The target is a dirigent protein from Nepetoideae.

Target sequence: MARKLMLFHMLMALSMLTARLEARGKFPIVHFIDAMSRPIDLHIRSGGLSSSAQLQPGQDYGMRLKVDDVHSVMSVCGSTFASFNAYEPARDKGYAAVFWRGSYKGFYMSHNKVHWNLVARWEYE

Starting nanobody, numbered sequentially rather than by an antibody scheme: QVQLQESGGGLVQAGGSLRLSCTASGRTFNIFAMGWFRQAPGKDREFVAAIRWSSGSTDNAGSVKGRFTISRDNAKNTVYLQMNSLKPEDTAVYYCAASFFKSITDEKWYDYWGQGTQVTVSS

In silico complex, binder last:
């Protein structure tokens, strides 16, 4: 009983230490979550470099940052788009993660997956 | 991943007209805008015109407004620049460019570029 409690405390401490080491030397992981019933396209740009990804319904894609600079996103779903900054140093530095949830209204942002703010609505061009 | 091929450049007399074409190939899905930029010898590259792919709406630099018209043919993945009332100061290398992002007049948002086509306007 004392041995099992000590092992639990050691695993909890190791998990918290691992999370702290990840945060101290690294930028946040930026997550993109497809909470729709259809694929979402992402076009991501920072520092003159760009990349693309397609999310499937239910997918959570984690992106590690290469630079501490704004990461701009153009997301496309059908004939609509949403534009937002997936990472901003002033807003997001110091957090372990930034979560972006693509829903029928648009993209919600959270640092903790508990409190969500709608940031970018789907638009037509 | 996106390749752009310009054509239509050449030598033309002042007051004349020329039509540039640019065809996109490769991973062209979700291109937001295509545009034209130009660079005269010894000068910085400057914005000329852009067209939004989905809506067809356009922006033109003030120096070419009323003289240049950008248009597109979606079926051919091709954008055109019709240049009328050409002046010697229009002499430049003209570059086609493509962007996936909504800022369409600033060249830093264009990640894909053609090799350029020379336009020379003689007086």
């Amino acid at each position: 009983m004392a041995r099992k409690l000590m092992l639990f405390h050691m695993l909890m401490a190791l998990s918290m230490l691992t999370a702290r080491l990840e945060a101290r030397g690294k930028f946040p992981i930026v997550h993109f979550i497809d909470a729709m019933s259809r694929p979402i396209d992402l076009h991501i740009r920072s520092g003159g470099l760009s990349s693309s990804a397609q999310l499937q319904p239910g997918q959570d894609y984690g992106m590690r940052l290469k630079v501490d600079d704004v990461h701009s996103v153009m997301s496309v779903c059908g004939s609509t788009f949403a534009s937002f900054n997936a990472y901003e140093p002033a807003r997001d530095k110091g957090y372990a993660a930034v979560f972006w949830r693509g829903s029928y209204k648009g993209f919600y942002m959270s640092h903790n997956k508990v409190h969500w703010n709608l940031v970018a609505r789907w638009e037509y061009e | 991943q996106v390749q752009l091929q310009e054509s239509g450049g050449g030598l033309v007399q002042a007051g004349g007209s020329l039509r540039l074409s640019c065809t996109a190939s490769g991973r062209t899905f979700n291109i937001f805008a295509m545009g034209w930029f130009r660079q005269a010898p010894g000068k910085d590259r400057e914005f000329v015109a852009a067209i939004r792919w989905s809506s067809g709406s356009t922006d033109n630099a003030g120096s070419v407004k009323g003289r240049f018209t950008i248009s597109r043919d979606n079926a051919k993945n091709t954008v055109y620049l019709q240049m009328n009332s050409l002046k010697p100061e229009d002499t430049a290398v003209y570059y086609c460019a493509a962007s996936f992002f909504k800022s369409i007049t600033d060249e830093k948002w264009y990640d894909y570029w053609g090799q350029g086509t020379q336009v020379t306007v003689s007086s």

Every structure and binding outcome here is computed, and none has been measured.

Do F100Y, K108Y and D111T undermine what the starting design does well? In the binder's CDR3, F100 rests on target H43, K108 hydrogen-bonds through its backbone to target R45, and D111 forms a salt bridge with R45 and a hydrogen bond with target S50. Yes, they undermine predicted binding badly, and the start remains the incumbent. The model cannot place this variant reliably, so no single replacement can be blamed.

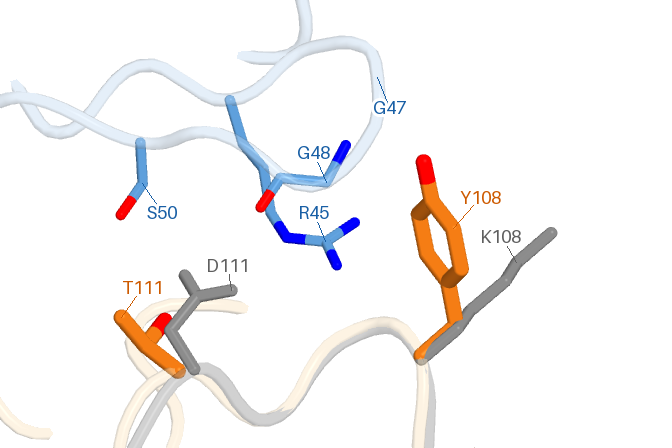
K108Y and D111T overlaid on the earlier pose near target R45, G47, G48 and S50, with old side chains gray, new ones orange and target residues blue. These views use one predicted model apiece and draw its polar contacts as dashes; a bond that most other predictions lack is treated as absent in the text.

Do F29G, N30F and K108R make the association less stable? In CDR1, F29 grazes target D41, while N30 hydrogen-bonds to target D41 and H43 and lies against H43 and V76. K108 has its backbone bond to R45. Yes, the predicted association is far less stable. No convincing arrangement emerges, perhaps because phenylalanine cannot reproduce the hydrogen bonds of an asparagine side chain.

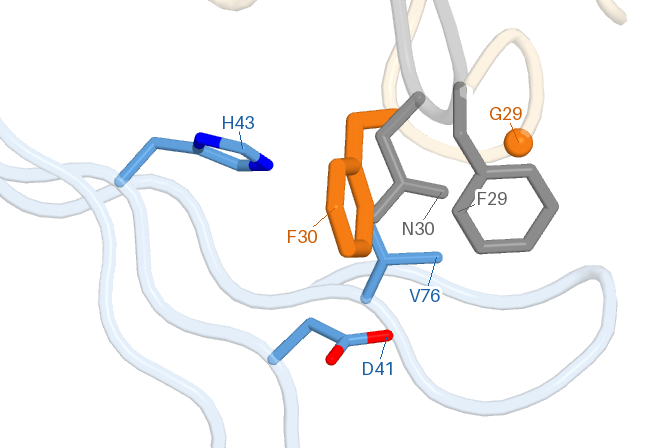
N30F and F29G near target D41, H43 and V76.

Are S55V, S57D and D111S favourable or unfavourable? In CDR2, S55 hydrogen-bonds to target E125 and S57 has no lasting contact, while D111 holds target R45 and S50. Strongly unfavourable, by prediction. The binding geometry becomes uncertain. Valine lacks serine's hydroxyl, which may matter beside E125, but its effect is not isolated.

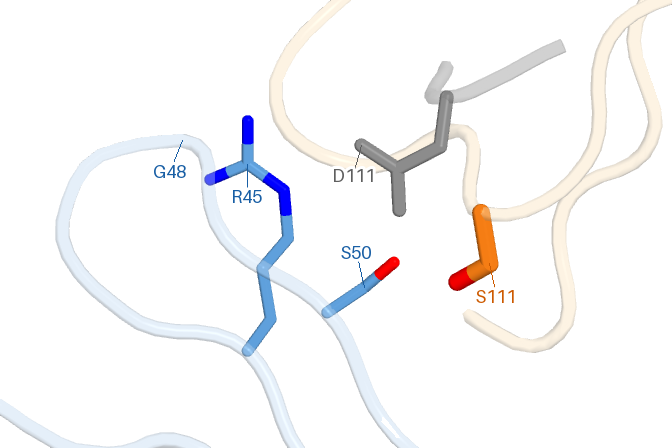
D111S near target R45, G48 and S50.

Are F29K, F32D and S55R likely to harm binding? F29 only brushes target D41, F32 in CDR1 sits against target M74, F81 and E125, and S55 bonds to E125. Yes, the predicted harm is large, with no dependable pose. Aspartate at 32 plausibly contributes, putting negative charge beside a glutamate and two hydrophobic side chains.

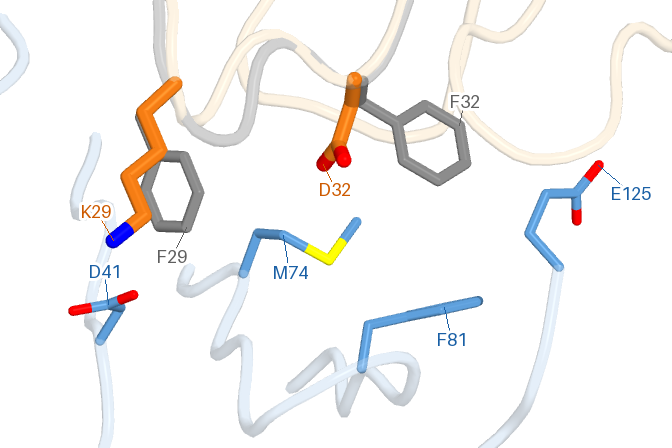
F32D and F29K overlaid on the earlier pose near target D41, M74, F81 and E125.

Can we order F29L, R52W and D111T without worrying about losing binding? F29 and CDR2's R52 lightly touch target D41 and E125 respectively, and D111 pairs with target R45 and S50. No, predicted binding drops sharply. The variant finds no settled position. Tryptophan's bulk or the loss of positive charge near E125 could contribute, though neither is tested alone.

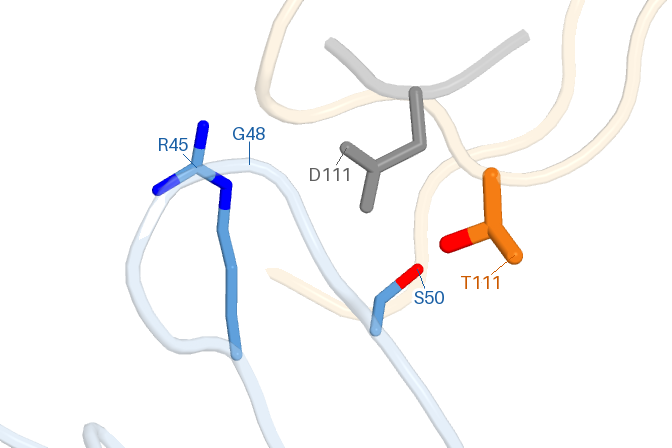
D111T near target R45, G48 and S50.

Where does a variant with S55Y and F101V land relative to the incumbent? S55 bonds to target E125, and F101 in CDR3 spans target H43, I44, R45 and M74. Far below it in the prediction, with no trustworthy pose. Valine is probably too small to cover that patch of strands, and tyrosine may crowd E125.

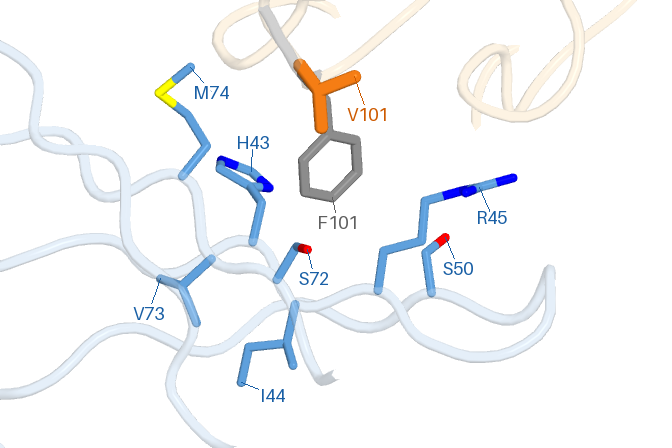
F101V overlaid on the earlier pose near target H43, I44, R45 and M74.

Do F29H, S54R and D111T undermine the incumbent's strengths? F29 skims target D41, S54 in CDR2 has no regular partner, and D111 holds target R45 and S50. No, they build on them: predicted binding improves, and this variant becomes the incumbent.

R54 hydrogen-bonds to the backbone of target S79, uses its own backbone to bond to E125, and lies against both. H29 still only skims D41, and T111 gives up the salt bridge, barely reaching S50. Arginine's reach and positive charge beside acidic E125 seem the likeliest source of the gain. The salt bridge, at least here, is dispensable.

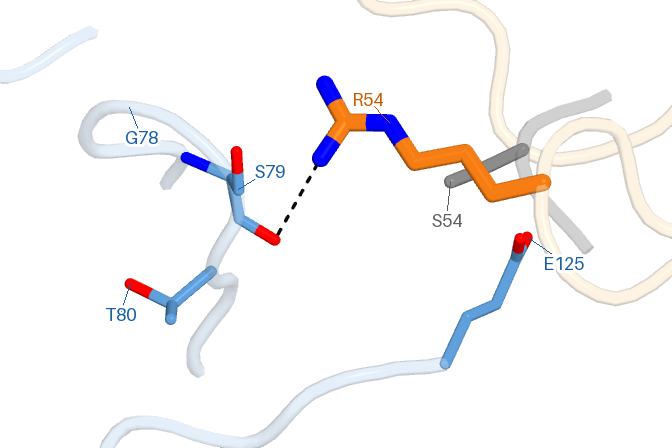
S54R near target G78, S79, T80 and E125.

Do F100L and F101H make the association less stable? Both phenylalanines lean on target H43, and F101 also covers I44, R45 and M74. Yes, the modelled association is much less stable, and its geometry is unresolved. Histidine keeps a ring at 101 but is smaller and more polar. Together with the valine variant, this suggests a need for a large hydrophobic face.

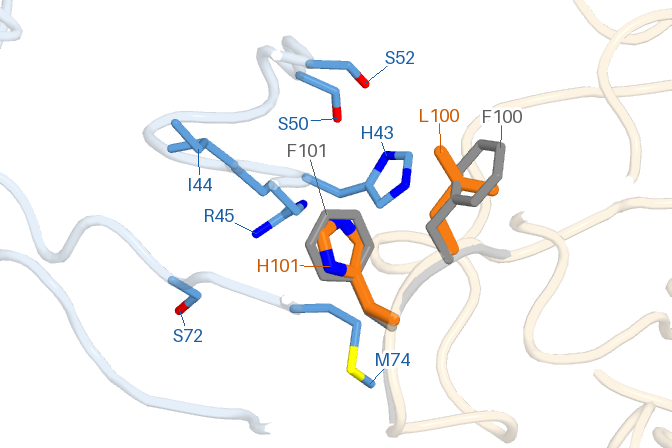
F101H and F100L overlaid on the earlier pose near target H43, I44, R45 and M74.

Are F32N, R54K and F100N favourable or unfavourable? F32 contacts target M74, F81 and E125, R54 engages S79 and E125, and F100 meets H43. The prediction is heavily unfavourable, and the binder cannot be placed with confidence. Lysine preserves the charge at 54, but two aromatic rings give way to small polar amides, probably at a cost in packing.

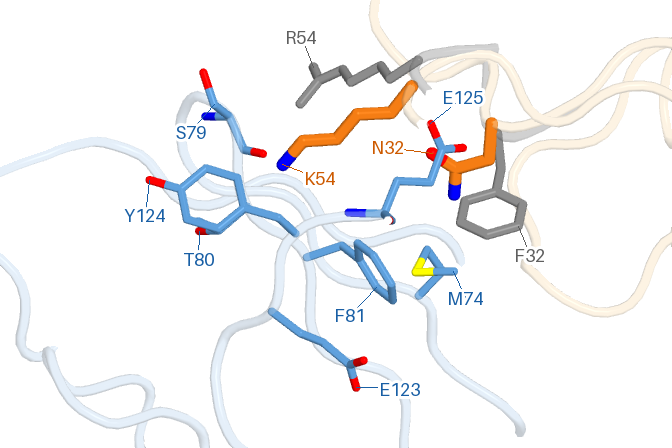
R54K and F32N overlaid on the earlier pose near target M74, S79, F81 and E125.

Are I104V and K108Y likely to be harmful? In CDR3, I104 makes no consistent contact, and K108 has only its backbone bond to target R45. No, they are predicted to be beneficial, and both pass into the new incumbent.

Y108 keeps that bond, settles against target R45 and G48, and adds a hydrogen bond to the backbone of G47. Binder T111 now touches R45 too. V104 stays out of contact, so tyrosine is the likelier contributor: a flat ring suits an exposed glycine loop, and it removes a positive charge beside R45.

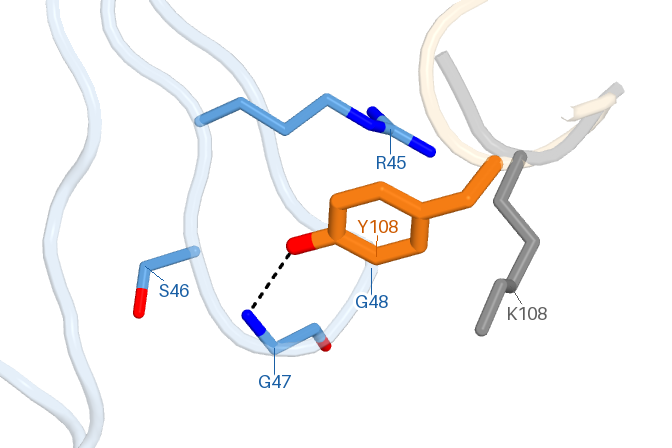
K108Y near target R45, S46, G47 and G48.

Can we order R52K, F100Y and E107T without fear of losing binding? R52 just reaches target E125, F100 rests on H43, and E107 in CDR3 has no stable partner. Yes, binding is expected to improve, and this variant takes over as incumbent.

Y100 still rests on H43, while neither K52 nor T107 holds a contact. Binder F101 gains target V73, and T111 trades its contact with R45 for a hydrogen bond to S50. CDR3 may be seated slightly differently, but the contacts do not single out a cause. All three replacements from the first variant are now present, so their effect evidently depends on the surrounding sequence.

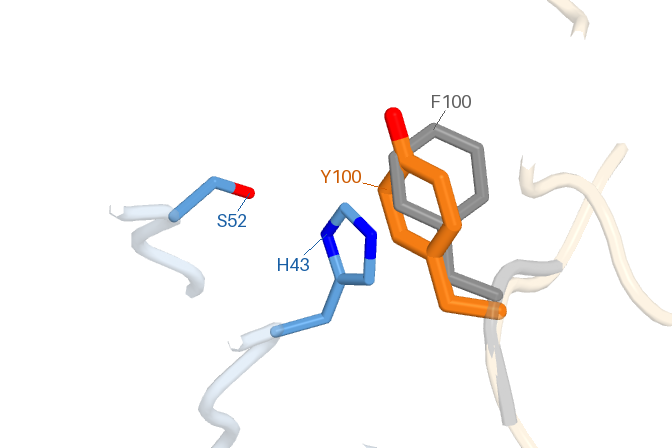
F100Y near target H43 and S52.

Where does a variant with N30G, K102S and Y108E land? N30 bonds to target D41 and H43, K102 in CDR3 lies along target M74 and F81, and Y108 engages R45, G47 and G48. Well below the incumbent, with a large predicted loss and no reliable pose. Glycine removes the amide, serine shortens the reach and glutamate discards the ring, so three anchors may weaken together.

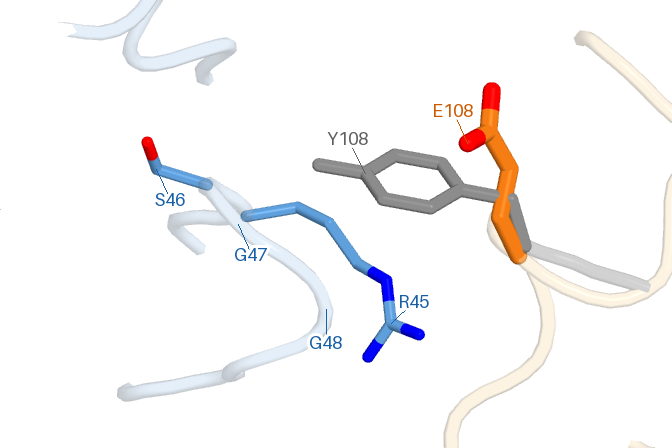
Y108E overlaid on the earlier pose near target R45, S46, G47 and G48.

Do N30G, Y108L and T111S undermine what the incumbent does well? N30 bridges target D41 and H43, Y108 covers the stretch from R45 to G48, and T111 bonds to S50. Yes, predicted binding suffers severely, and the placement is uncertain. Leucine is hydrophobic but has neither tyrosine's flat face nor its hydroxyl. Still, N30G recurs here and could account for the loss itself.

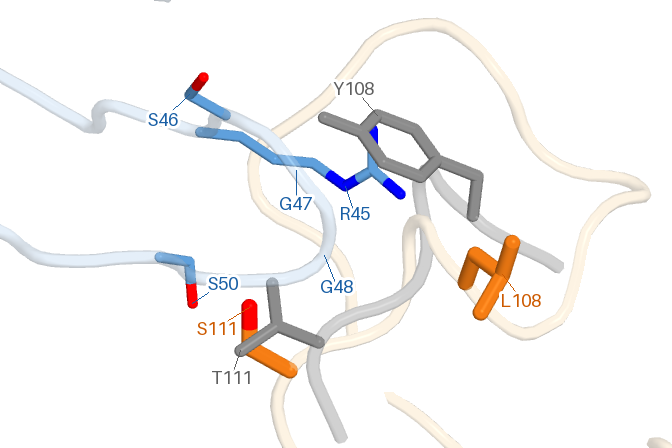
Y108L and T111S near target R45, G47, G48 and S50.

Do R54S, Y100F and K102R make the association less stable? In this incumbent, R54 lies against target E125 and bonds to it through the backbone, Y100 meets H43, and K102 contacts M74 and F81. Yes, the computed association is far less stable.

S54 hardly reaches E125, although binder K52 now touches it, and F100 keeps H43. R102 retains M74, loses F81, and gains a hydrogen bond to target S83 and a salt bridge with E123. These new polar contacts do not rescue the variant. Losing R54 is a plausible cause, though it is not isolated.

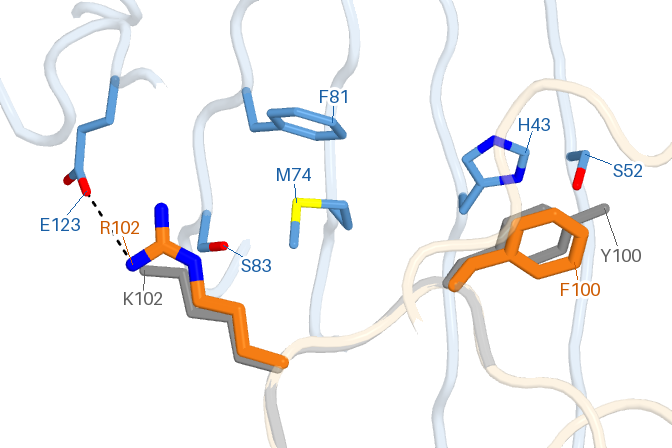
K102R and Y100F near target H43, M74, F81, S83 and E123.

Are N30F, Y100F and Y108N favourable or unfavourable? N30 bonds to target D41 and H43, Y100 sits on H43, and Y108 holds R45 and the glycine loop. Very unfavourable in the model, which finds no clear binding mode. Losing the amide at 30 and the ring at 108 may both contribute. Every variant that replaces N30 fares poorly, though always with other changes.

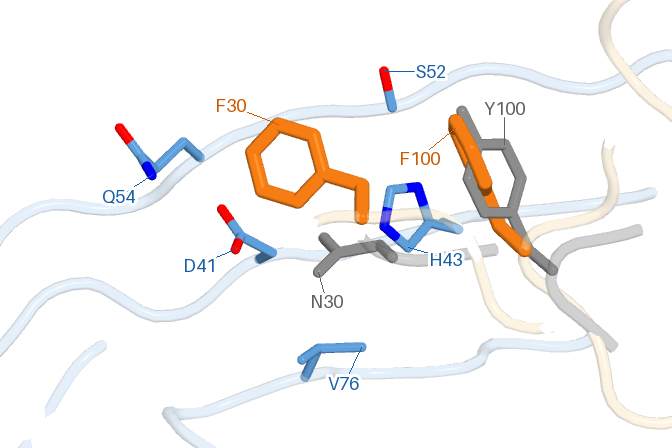
N30F and Y100F near target D41, H43, S52 and V76.

The best design overall is the incumbent carrying F29H, R52K, S54R, F100Y, I104V, E107T, K108Y and D111T. It has a confidently modelled interface and is predicted to bind far better than the start.

Final sequence: QVQLQESGGGLVQAGGSLRLSCTASGRTHNIFAMGWFRQAPGKDREFVAAIKWRSGSTDNAGSVKGRFTISRDNAKNTVYLQMNSLKPEDTAVYYCAASYFKSVTDTYWYTYWGQGTQVTVSS

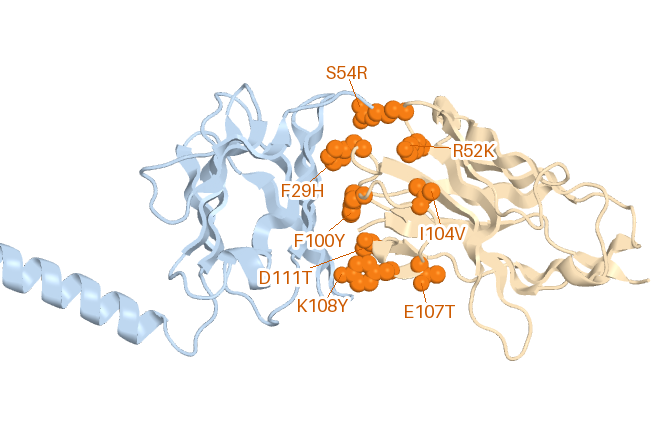
The whole final complex, with the target pale blue, the binder pale orange and side chains that differ from the start as orange spheres.

What does this target want from a binder? The predictions favour aromatic cover for its strands: binder F32 on target M74 and F81, Y100 on H43, F101 across H43 to R45, V73 and M74, and W109, never varied, on R45 and S72. The long side chain of K102 adds to the packing on M74 and F81.

Around that core, they favour asparagine at 30 to bond with target D41 and H43, arginine at 54 and a small serine at 55 beside E125, tyrosine at 108 against R45 and the G47–G48 loop, and threonine at 111 near S50.

They argue against small or polar replacements for the rings at 32, 100 and 101, against giving up N30, R54 or Y108, and against assuming that an extra salt bridge must help. Since every variant combines replacements, each preference remains an inference.